# Fitting a minibinder to a DUF4304 domain-containing protein

The target, a DUF4304 domain-containing protein from Bacteroidota, or possibly one domain of it: MKEKFNQLIAEVVKPLLKENGFTKKGMNFYKRYADLVFLLNVQNSHGNSSEQTKFYINCGIHSTVIDKVIGRSELVEPKEYECYFKDRISSLINAVDDGYLITKDTDLETLSLTLHQDLKAVLLQYNNINRTSDLTDLMINKNGLNNYQELFEYLLLTNNQADAKRFVKNLHDTFGQQRRWTIFEDNLSELLRKNKRKETIADLLR

The starting minibinder, 80 residues long: MKEEEIRELAKKILEKILNSKDPEAKFVNILMFLANGLKGSFGEDELFLEGKKEDFSEEDVKKVDEALVELYIEYKKKKK

This is the structural model for those sequences.
């Protein structure tokens, strides 16, 4: 199974990503474009055995401009969990299955074609993100609670009130009827106070 | 799962959240992992569900999620 996995990385993943400007470091593939860092990470499943290898592909988009604005060190090689936008490839491209399974019975040619097509679909979506405002728009529309405090503070600090309001409304539409909303509203309210804002979360929801 | 088992699991998860470097970030990550039906790139290694993910029904996951939220809210009230 390990030989088939290594073959997929060497013959499918690495050539395609290198052609598209990515540099491999371990199981991470990075591409820098302006203030953005694009990440594709290959993650092995915890359930792997001598009979099975399953791996996942994690997608990330990071911005060093967001880092700078919210007062963090600029990350040029962020880990998957450090990216401002993060998603599993299966979720991002709306695939049927999550992860890629290799067994003795796996048709490696068929799996290679599937993996190649899935990666091309991700790369096409990455090509739509050319600046930090494209990234923040993506986060507002798709990222849910991932890095919600960082995004909200970035929007406050850059005086993007319309996007801040839209973001809070989107979060409330998803979570506003759940008991967990009180936790998120308190945290967002604290960011308003920290940044000396006069409006409340209730004002933003109107 | 029995209601007592759900509550004990939620308590274990909360304990690990509170002992972590950044409890608020960990809480959010675990909530997202539970909401996605134990699917995702975060929380998998940090989740305290002792067993394989196929051992949990969607209903059990929802119950653990709800219990965890209640326990965290109670914890936050005591800290005020």
């Amino acid at each position: 199974m390990k030989e088939k996995f290594n073959q997929l990385i060497a013959e499918v993943v690495k050539p395609l990503l290198k052609e598209n400007g990515f540099t491999k470091k371990g199981m991470n593939f990075y591409k820098r474009y302006a203030d953005l860092v694009f990440l594709l990470n290959v993650q092995n499943s915890h359930g792997n055995s001598s009979e099975q290898t399953k791996f996942y592909i994690n997608c990330g988009i990071h911005s060093t401009v967001i880092d700078k604005v919210i007062g963090r060190s600029e990350l040029v090689e962020p880990k998957e969990y450090e990216c401002y936008f993060k998603d599993r490839i299966s979720s991002l491209i709306n695939a049927v299955d999550d992860g890629y399974l290799i067994t003795k019975d796996t048709d490696l040619e068929t799996l290679s074609l599937t993996l190649h097509q899935d990666l091309k679909a991700v790369l096409l979506q990455y090509n739509n993100i050319n600046r930090t405002s494209d990234l923040t728009d993506l986060m507002i529309n798709k990222n849910g609670l991932n890095n919600y405090q960082e995004l909200f503070e970035y929007l406050l600090l850059t005086n993007n009130q319309a996007d801040a309001k839209r973001f809070v409304k989107n979060l409330h539409d998803t979570f506003g009827q759940q008991r967990r909303w009180t936790i998120f509203e308190d945290n967002l309210s604290e960011l308003l106070r920290k940044n000396k804002r006069k409006e409340t979360i209730a004002d933003l929801l109107r | 799962m029995k209601e007592e088992e759900i509550r004990e699991l939620a308590k274990k998860i909360l304990e690990k959240i509170l002992n972590s470097k950044d409890p608020e970030a960990k809480f959010v990550n675990i909530l997202m992992f539970l909401a996605n039906g134990l699917k995702g790139s975060f929380g998998e290694d940090e989740l305290f569900l002792e067993g394989k993910k196929e051992d949990f029904s969607e209903e059990d996951v929802k119950k653990v999620d709800e219990a965890l939220v209640e326990l965290y809210i109670e914890y936050k009230k005591k800290k005020k």

The site has two main regions. In one, target helices present R179, R180 and N187 beside the hydrophobic F175, I183 and F184, with L145 on a nearby loop. The other is a more polar stretch around the target's N58, E80, K86, R88 and D98. The binder lays helices 2 and 4 against the first region and a loop against the second.

All structures and effects on binding described here are computed, and none is measured. Each trial mutates the current lead, the best design so far, and is judged against it.

## Trial 1: K to E at position 39, D to R at 65, E to D at 70, I to R at 73

The modelled interface deteriorates sharply, and the binder cannot be placed reliably. In the starting design, binder K39 lies against target D98, while binder D65 and E70 form salt bridges with target R180 and R179. The new arginines probably face repulsion from that pair, although no single mutation can be blamed.

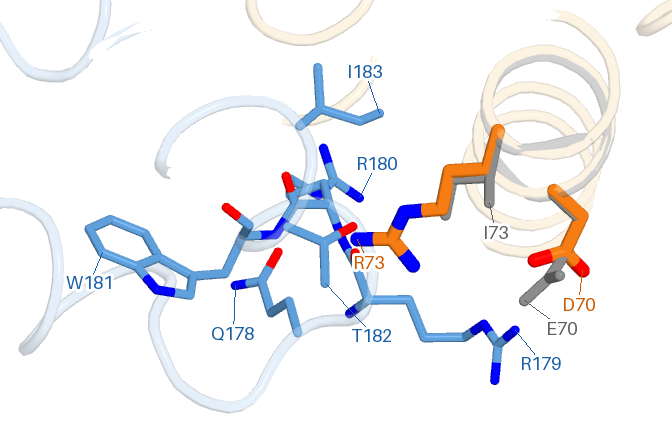
I to R at position 73 and E to D at 70, overlaid on the earlier pose near target R179, R180 and I183, with old side chains gray, new ones orange and target residues blue. Only one of the repeated predictions is pictured each time, with dashes for its possible hydrogen bonds; the text goes by what most predictions agree on, which may be fewer bonds.

## Trial 2: L to N at position 31, M to Y at 32, D to M at 65, I to Y at 73

These mutations are expected to hurt badly, and no dependable pose emerges. Methionine cannot replace the salt bridge from binder D65 to target R180. The tyrosines may also be too bulky where binder M32 meets target L145 and binder I73 meets target R179 and I183.

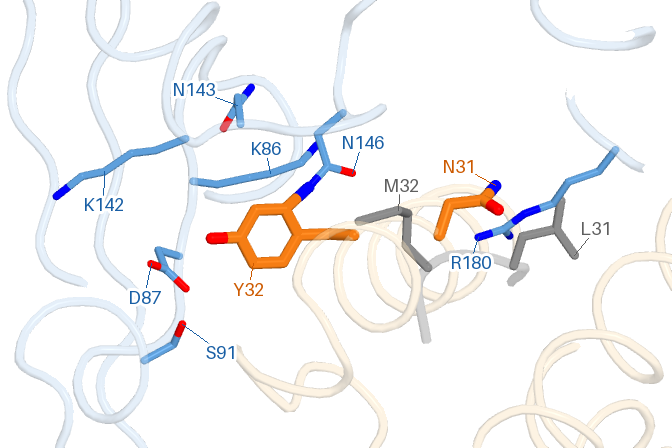
M to Y at position 32 and L to N at 31, with target K86, N143, N146 and R180.

## Trial 3: V to L at position 28

With leucine, the modelled interface deteriorates. Valine rests on target L145, whereas the longer side chain reaches target F184. Binder E24 loses its hydrogen bond to target N187, and binder K53 comes near the similarly charged target R88. The extra bulk may disturb how helix 2 sits.

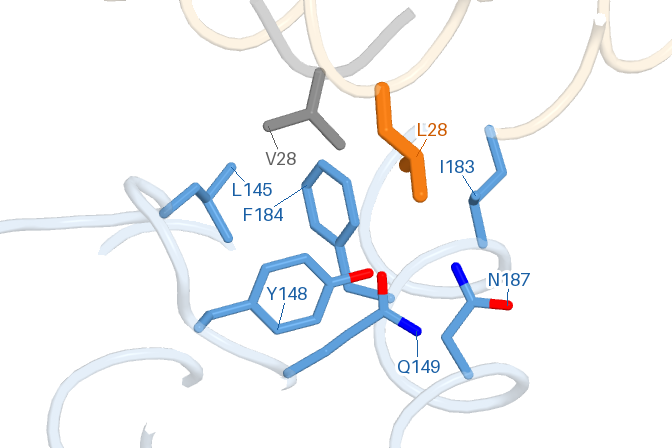
V to L at position 28, among target L145, Y148, F184 and N187.

## Trial 4: M to T at position 32, S to N at 41, K to W at 53, V to D at 69

This combination is expected to hurt, and it leaves the pose uncertain. Binder M32 had touched target L145, and binder S41 had hydrogen-bonded to target E80. Another plausible cost lies at binder V69, whose nonpolar contact with target R179 and R180 an aspartate would reproduce poorly.

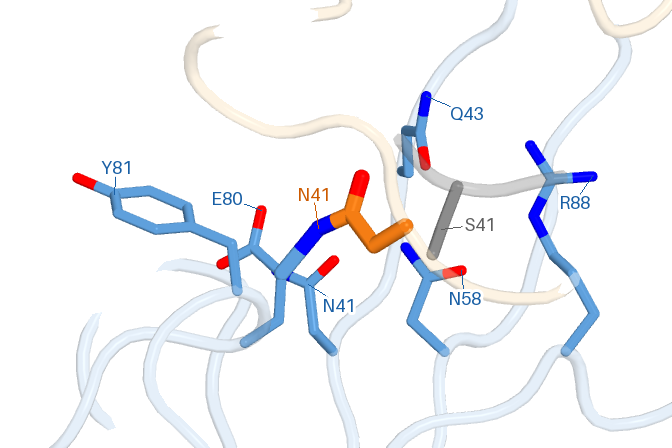
S to N at position 41, near target N58, E80 and R88.

## Trial 5: N to D at position 29, M to Q at 32, S to D at 41, F to L at 42

The modelled interface improves, and all four mutations pass into the current lead. Binder N29 only grazed target K86, but D29 forms a salt bridge with it. Binder Q32 replaces methionine's packing against target L145 with a hydrogen bond to that residue's backbone.

Other changes look less favorable. Binder D41 sets a negative charge beside target E80, to which serine had hydrogen-bonded. Binder L42 loses phenylalanine's contacts with target K86 and N146, and binder K77 approaches the positive target R179. The gains on helix 2 may outweigh these costs, but the trial does not separate them.

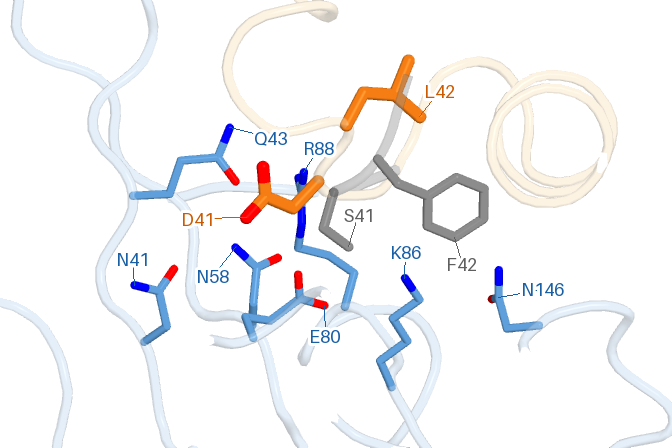
S to D at position 41 and F to L at 42, with target N58, E80, K86 and N146.

## Trial 6: K to R at position 53

Exchanging lysine for arginine is expected to hurt. Either side chain puts a positive charge close to target R88, so the contacts do not explain the difference.

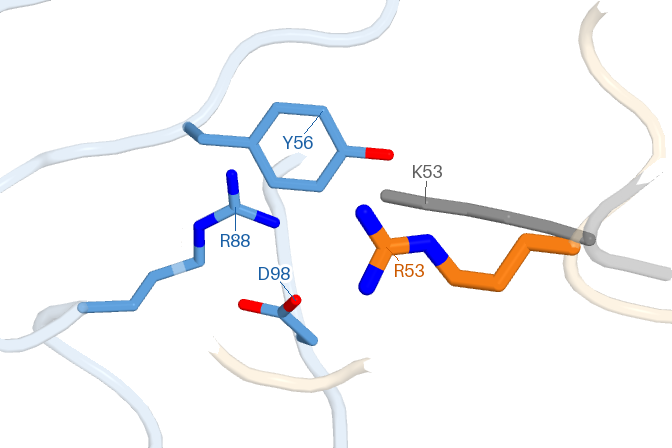
K to R at position 53, beside target Y56, R88 and D98.

## Trial 7: D to T at position 65

Threonine makes the modelled interface deteriorate severely, leaving no trustworthy pose. Being neutral, it cannot keep aspartate's salt bridge to target R180. Because the mutation stands alone, it suggests that this charge pair anchors helix 4.

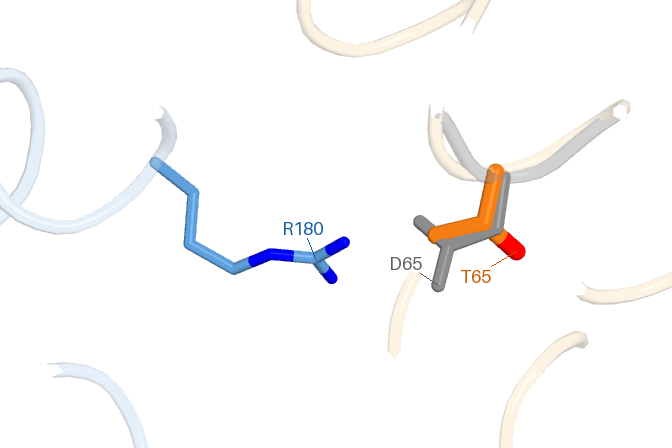
D to T at position 65, overlaid on the earlier pose beside target R180.

## Trial 8: E to H at position 46, L to R at 47, E to K at 70, I to L at 73

Together these mutations are expected to hurt greatly, and the binder's placement becomes unclear. In the current lead, binder E46 hydrogen-bonds to target Q43, binder L47 leans on target H46, and binder E70 and I73 both meet target R179. Reversing the charge at position 70 probably turns attraction into repulsion, though the other changes may contribute.

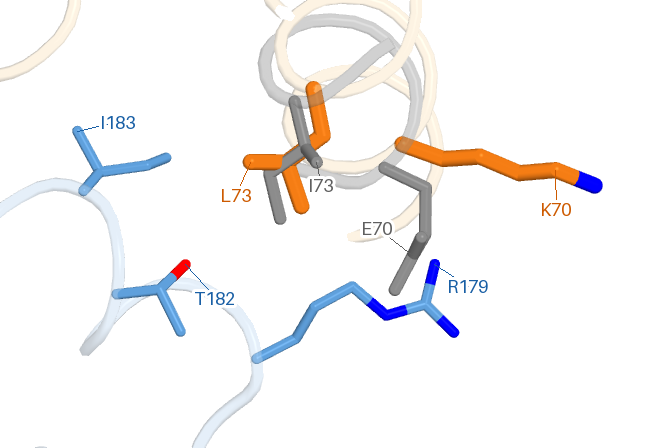
I to L at position 73 and E to K at 70, with target R179, T182 and I183.

## Trial 9: E to R at position 24

The modelled interface deteriorates steeply with this charge reversal. Arginine keeps the hydrogen bond to target N187 and adds a salt bridge to target E190. However, the binder moves, and its D29 separates from target K86. An attractive local contact seems to come at the expense of the wider fit.

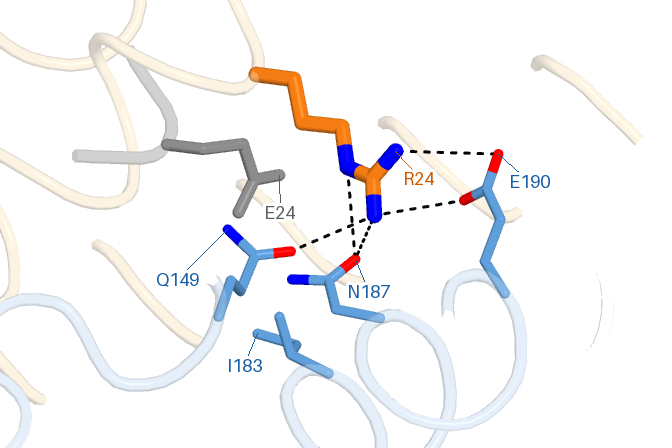
E to R at position 24, near target N187 and E190.

## Trial 10: E to D at position 24, V to G at 28, D to A at 65, E to D at 70

Shortening all four side chains is expected to hurt severely, and no clear pose remains. Alanine removes the charge that pairs with target R180, while glycine removes the side chain resting on target L145 and Y148 and may loosen helix 2. The shorter acids may also fall short of target N187 and R179.

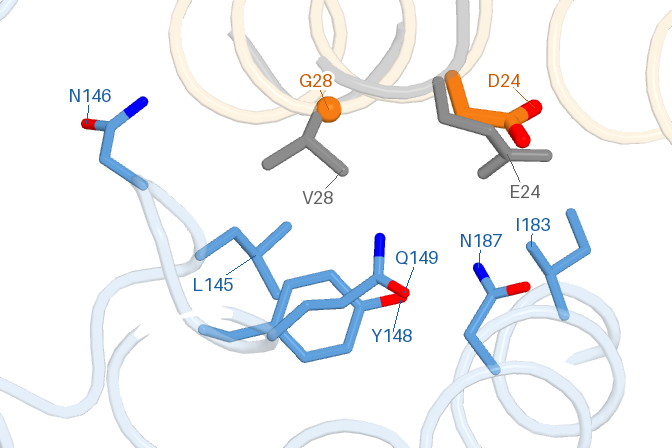
E to D at position 24 and V to G at 28, overlaid on the earlier pose near target L145, Y148 and N187.

## Trial 11: A to R at position 35

With arginine, the modelled interface improves greatly, and the mutation joins the current lead. Alanine makes no consistent contact, whereas arginine reaches the backbone of target N143 with a hydrogen bond and lies against target F175. Its long chain and hydrogen-donating tip appear well suited to a spot that offers both an aromatic ring and a backbone acceptor. Elsewhere, binder K39 settles against target R88, and binder K53 gains a salt bridge to target D98.

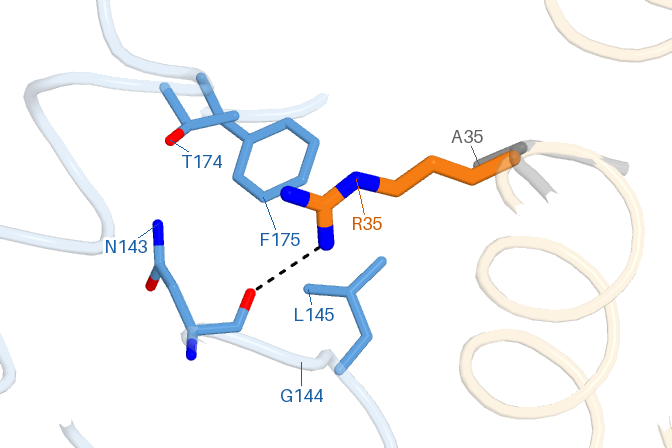
A to R at position 35, with target N143, L145 and F175.

## Trial 12: G to Q at position 40, D to Q at 41, D to A at 65, E to R at 70

The modelled interface deteriorates heavily, and the binder has no reliable placement. Helix 4 gives up the acids that pair with target R179 and R180. Replacing binder G40 may also strain the loop where its backbone hydrogen-bonds to target R88. Any relief from removing the charge near target E80 is insufficient.

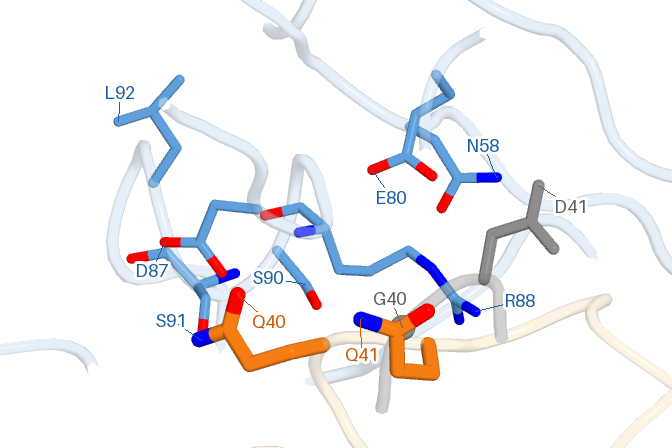
D to Q at position 41 and G to Q at 40, overlaid on the earlier pose near target N58, E80 and R88.

## Trial 13: D to W at position 29, L to S at 31, D to L at 41, E to L at 50

This set is expected to hurt a great deal. Tryptophan loses aspartate's links to target K86 and N146, and neither new leucine finds a lasting partner. Binder S31 hydrogen-bonds to target R180 but lacks leucine's contact with target L145. The pose changes and binder R35 loses its bond to target N143, suggesting a disturbance along helix 2.

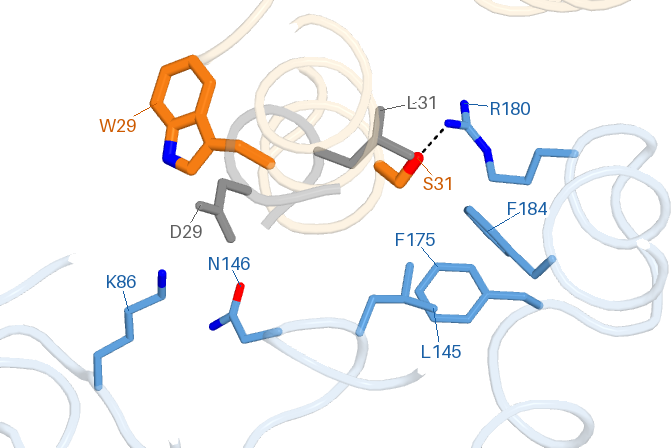
L to S at position 31 and D to W at 29, among target K86, L145, N146, R180 and F184.

## Trial 14: V to Y at position 28, D to A at 29, L to M at 31, E to L at 70

Here the modelled interface deteriorates drastically. The binder shifts, and none of the new side chains holds a contact. Packing against target Y148, L145 and F184 disappears from these positions, as do salt bridges to target K86 and R179. Crowding by tyrosine and the loss of the acids are both plausible causes.

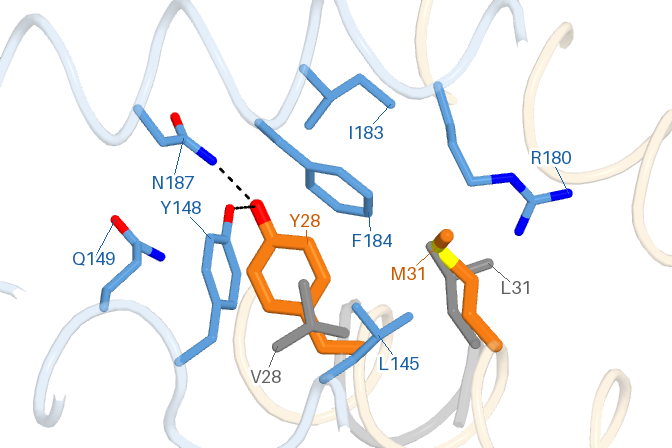
V to Y at position 28 and L to M at 31, with target L145, Y148 and F184.

## Trial 15: D to S at position 29, K to L at 53, D to R at 65, I to E at 73

The four mutations are expected to hurt badly, and the pose is unresolved. They remove the binder's salt-bridge partners for target K86, D98 and R180, and put a charge where isoleucine met target I183. The individual costs cannot be told apart.

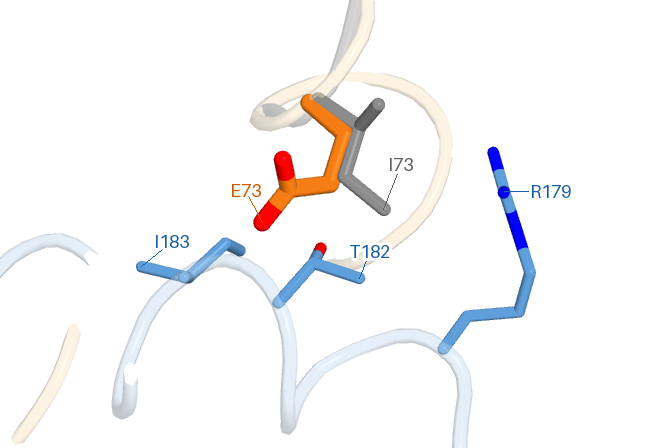
I to E at position 73, overlaid on the earlier pose near target R179, T182 and I183.

## Trial 16: L to Y at position 31

Tyrosine causes the modelled interface to deteriorate sharply. Leucine fits against target L145 and F184, while the ring keeps L145 but trades F184 for F175 and R180. In the altered pose, binder D29 and Q32 lose their hold on target N146, and the hydrogen bond from Q32 moves from target L145 to G144. Binder D41 gains contacts with target H46 and Y56, but these do not compensate. The ring is probably too large for the original fit.

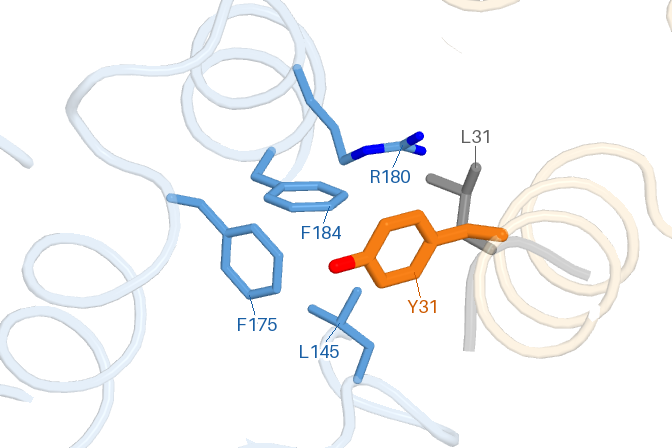
L to Y at position 31, among target L145, F175, R180 and F184.

## Trial 17: V to D at position 69

Aspartate is expected to hurt greatly, and it yields no credible pose. An acid might seem a natural partner for target R179 and R180, but valine packs against these residues. Arginine has a hydrocarbon stem as well as a charged tip, and this position probably needs to cover the stems.

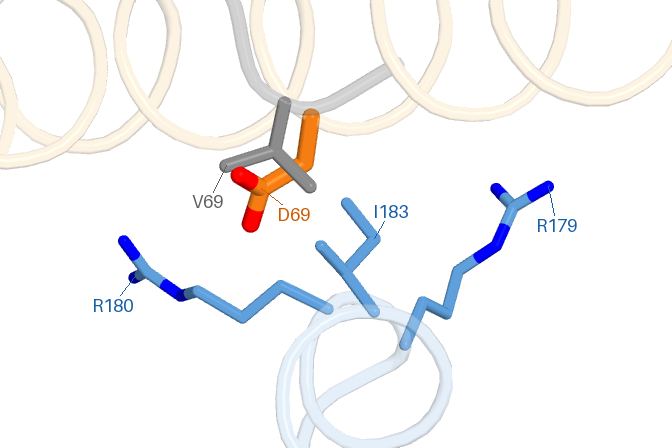
V to D at position 69, beside target R179, R180 and I183.

## Trial 18: E to G at position 24, Q to T at 32, D to Y at 41, L to T at 47

The modelled interface deteriorates by a wide margin. Binder Y41 spreads across target N58, E80, Y81, K86 and D87, but the other mutations give up hydrogen bonds to target N187 and L145 and packing against target H46. Binder R35 also loses its bond to target N143. These losses may mask any benefit from the tyrosine.

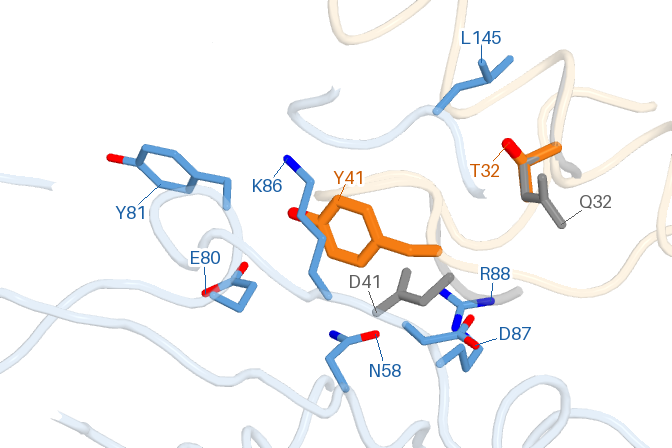
D to Y at position 41 and Q to T at 32, with the old binder overlaid on the new pose near target E80, Y81, K86 and L145.

## The final design

The best design overall comes from trial 11 and is predicted to be far better than the start. It carries N to D at position 29, M to Q at 32, A to R at 35, S to D at 41 and F to L at 42.

Its sequence: MKEEEIRELAKKILEKILNSKDPEAKFVDILQFLRNGLKGDLGEDELFLEGKKEDFSEEDVKKVDEALVELYIEYKKKKK

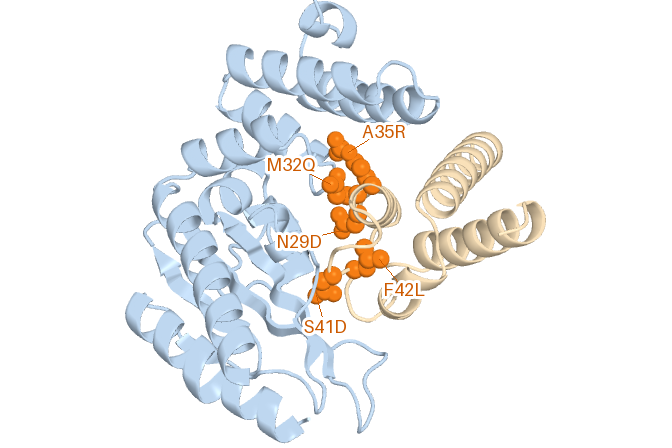
The whole final complex, with the target pale blue, the binder pale orange and side chains that differ from the start as orange spheres.

## What this target wants from a binder

On binder helix 4, the predictions favor acids at positions 65 and 70 to pair with target R180 and R179, while binder V69, Y72 and I73 cover the surface formed by those arginines and target I183. Single mutations support the acid at 65 and the nonpolar residue at 69. The case for the others is less direct.

On helix 2, they favor arginine at position 35, reaching target N143 and F175, and modestly sized hydrophobic side chains, valine at 28 and leucine at 31. Around these, binder E24, D29 and Q32 supply polar partners for target N187, K86 and the L145 backbone, respectively. The best residues for binder loop positions 41 and 42 remain unsettled.

The predictions disfavor removing the acid at binder position 65, adding one at 69, enlarging 28 or 31, and placing arginine at 24 or 53. They also warn against gaining a local contact while displacing the rest of the interface.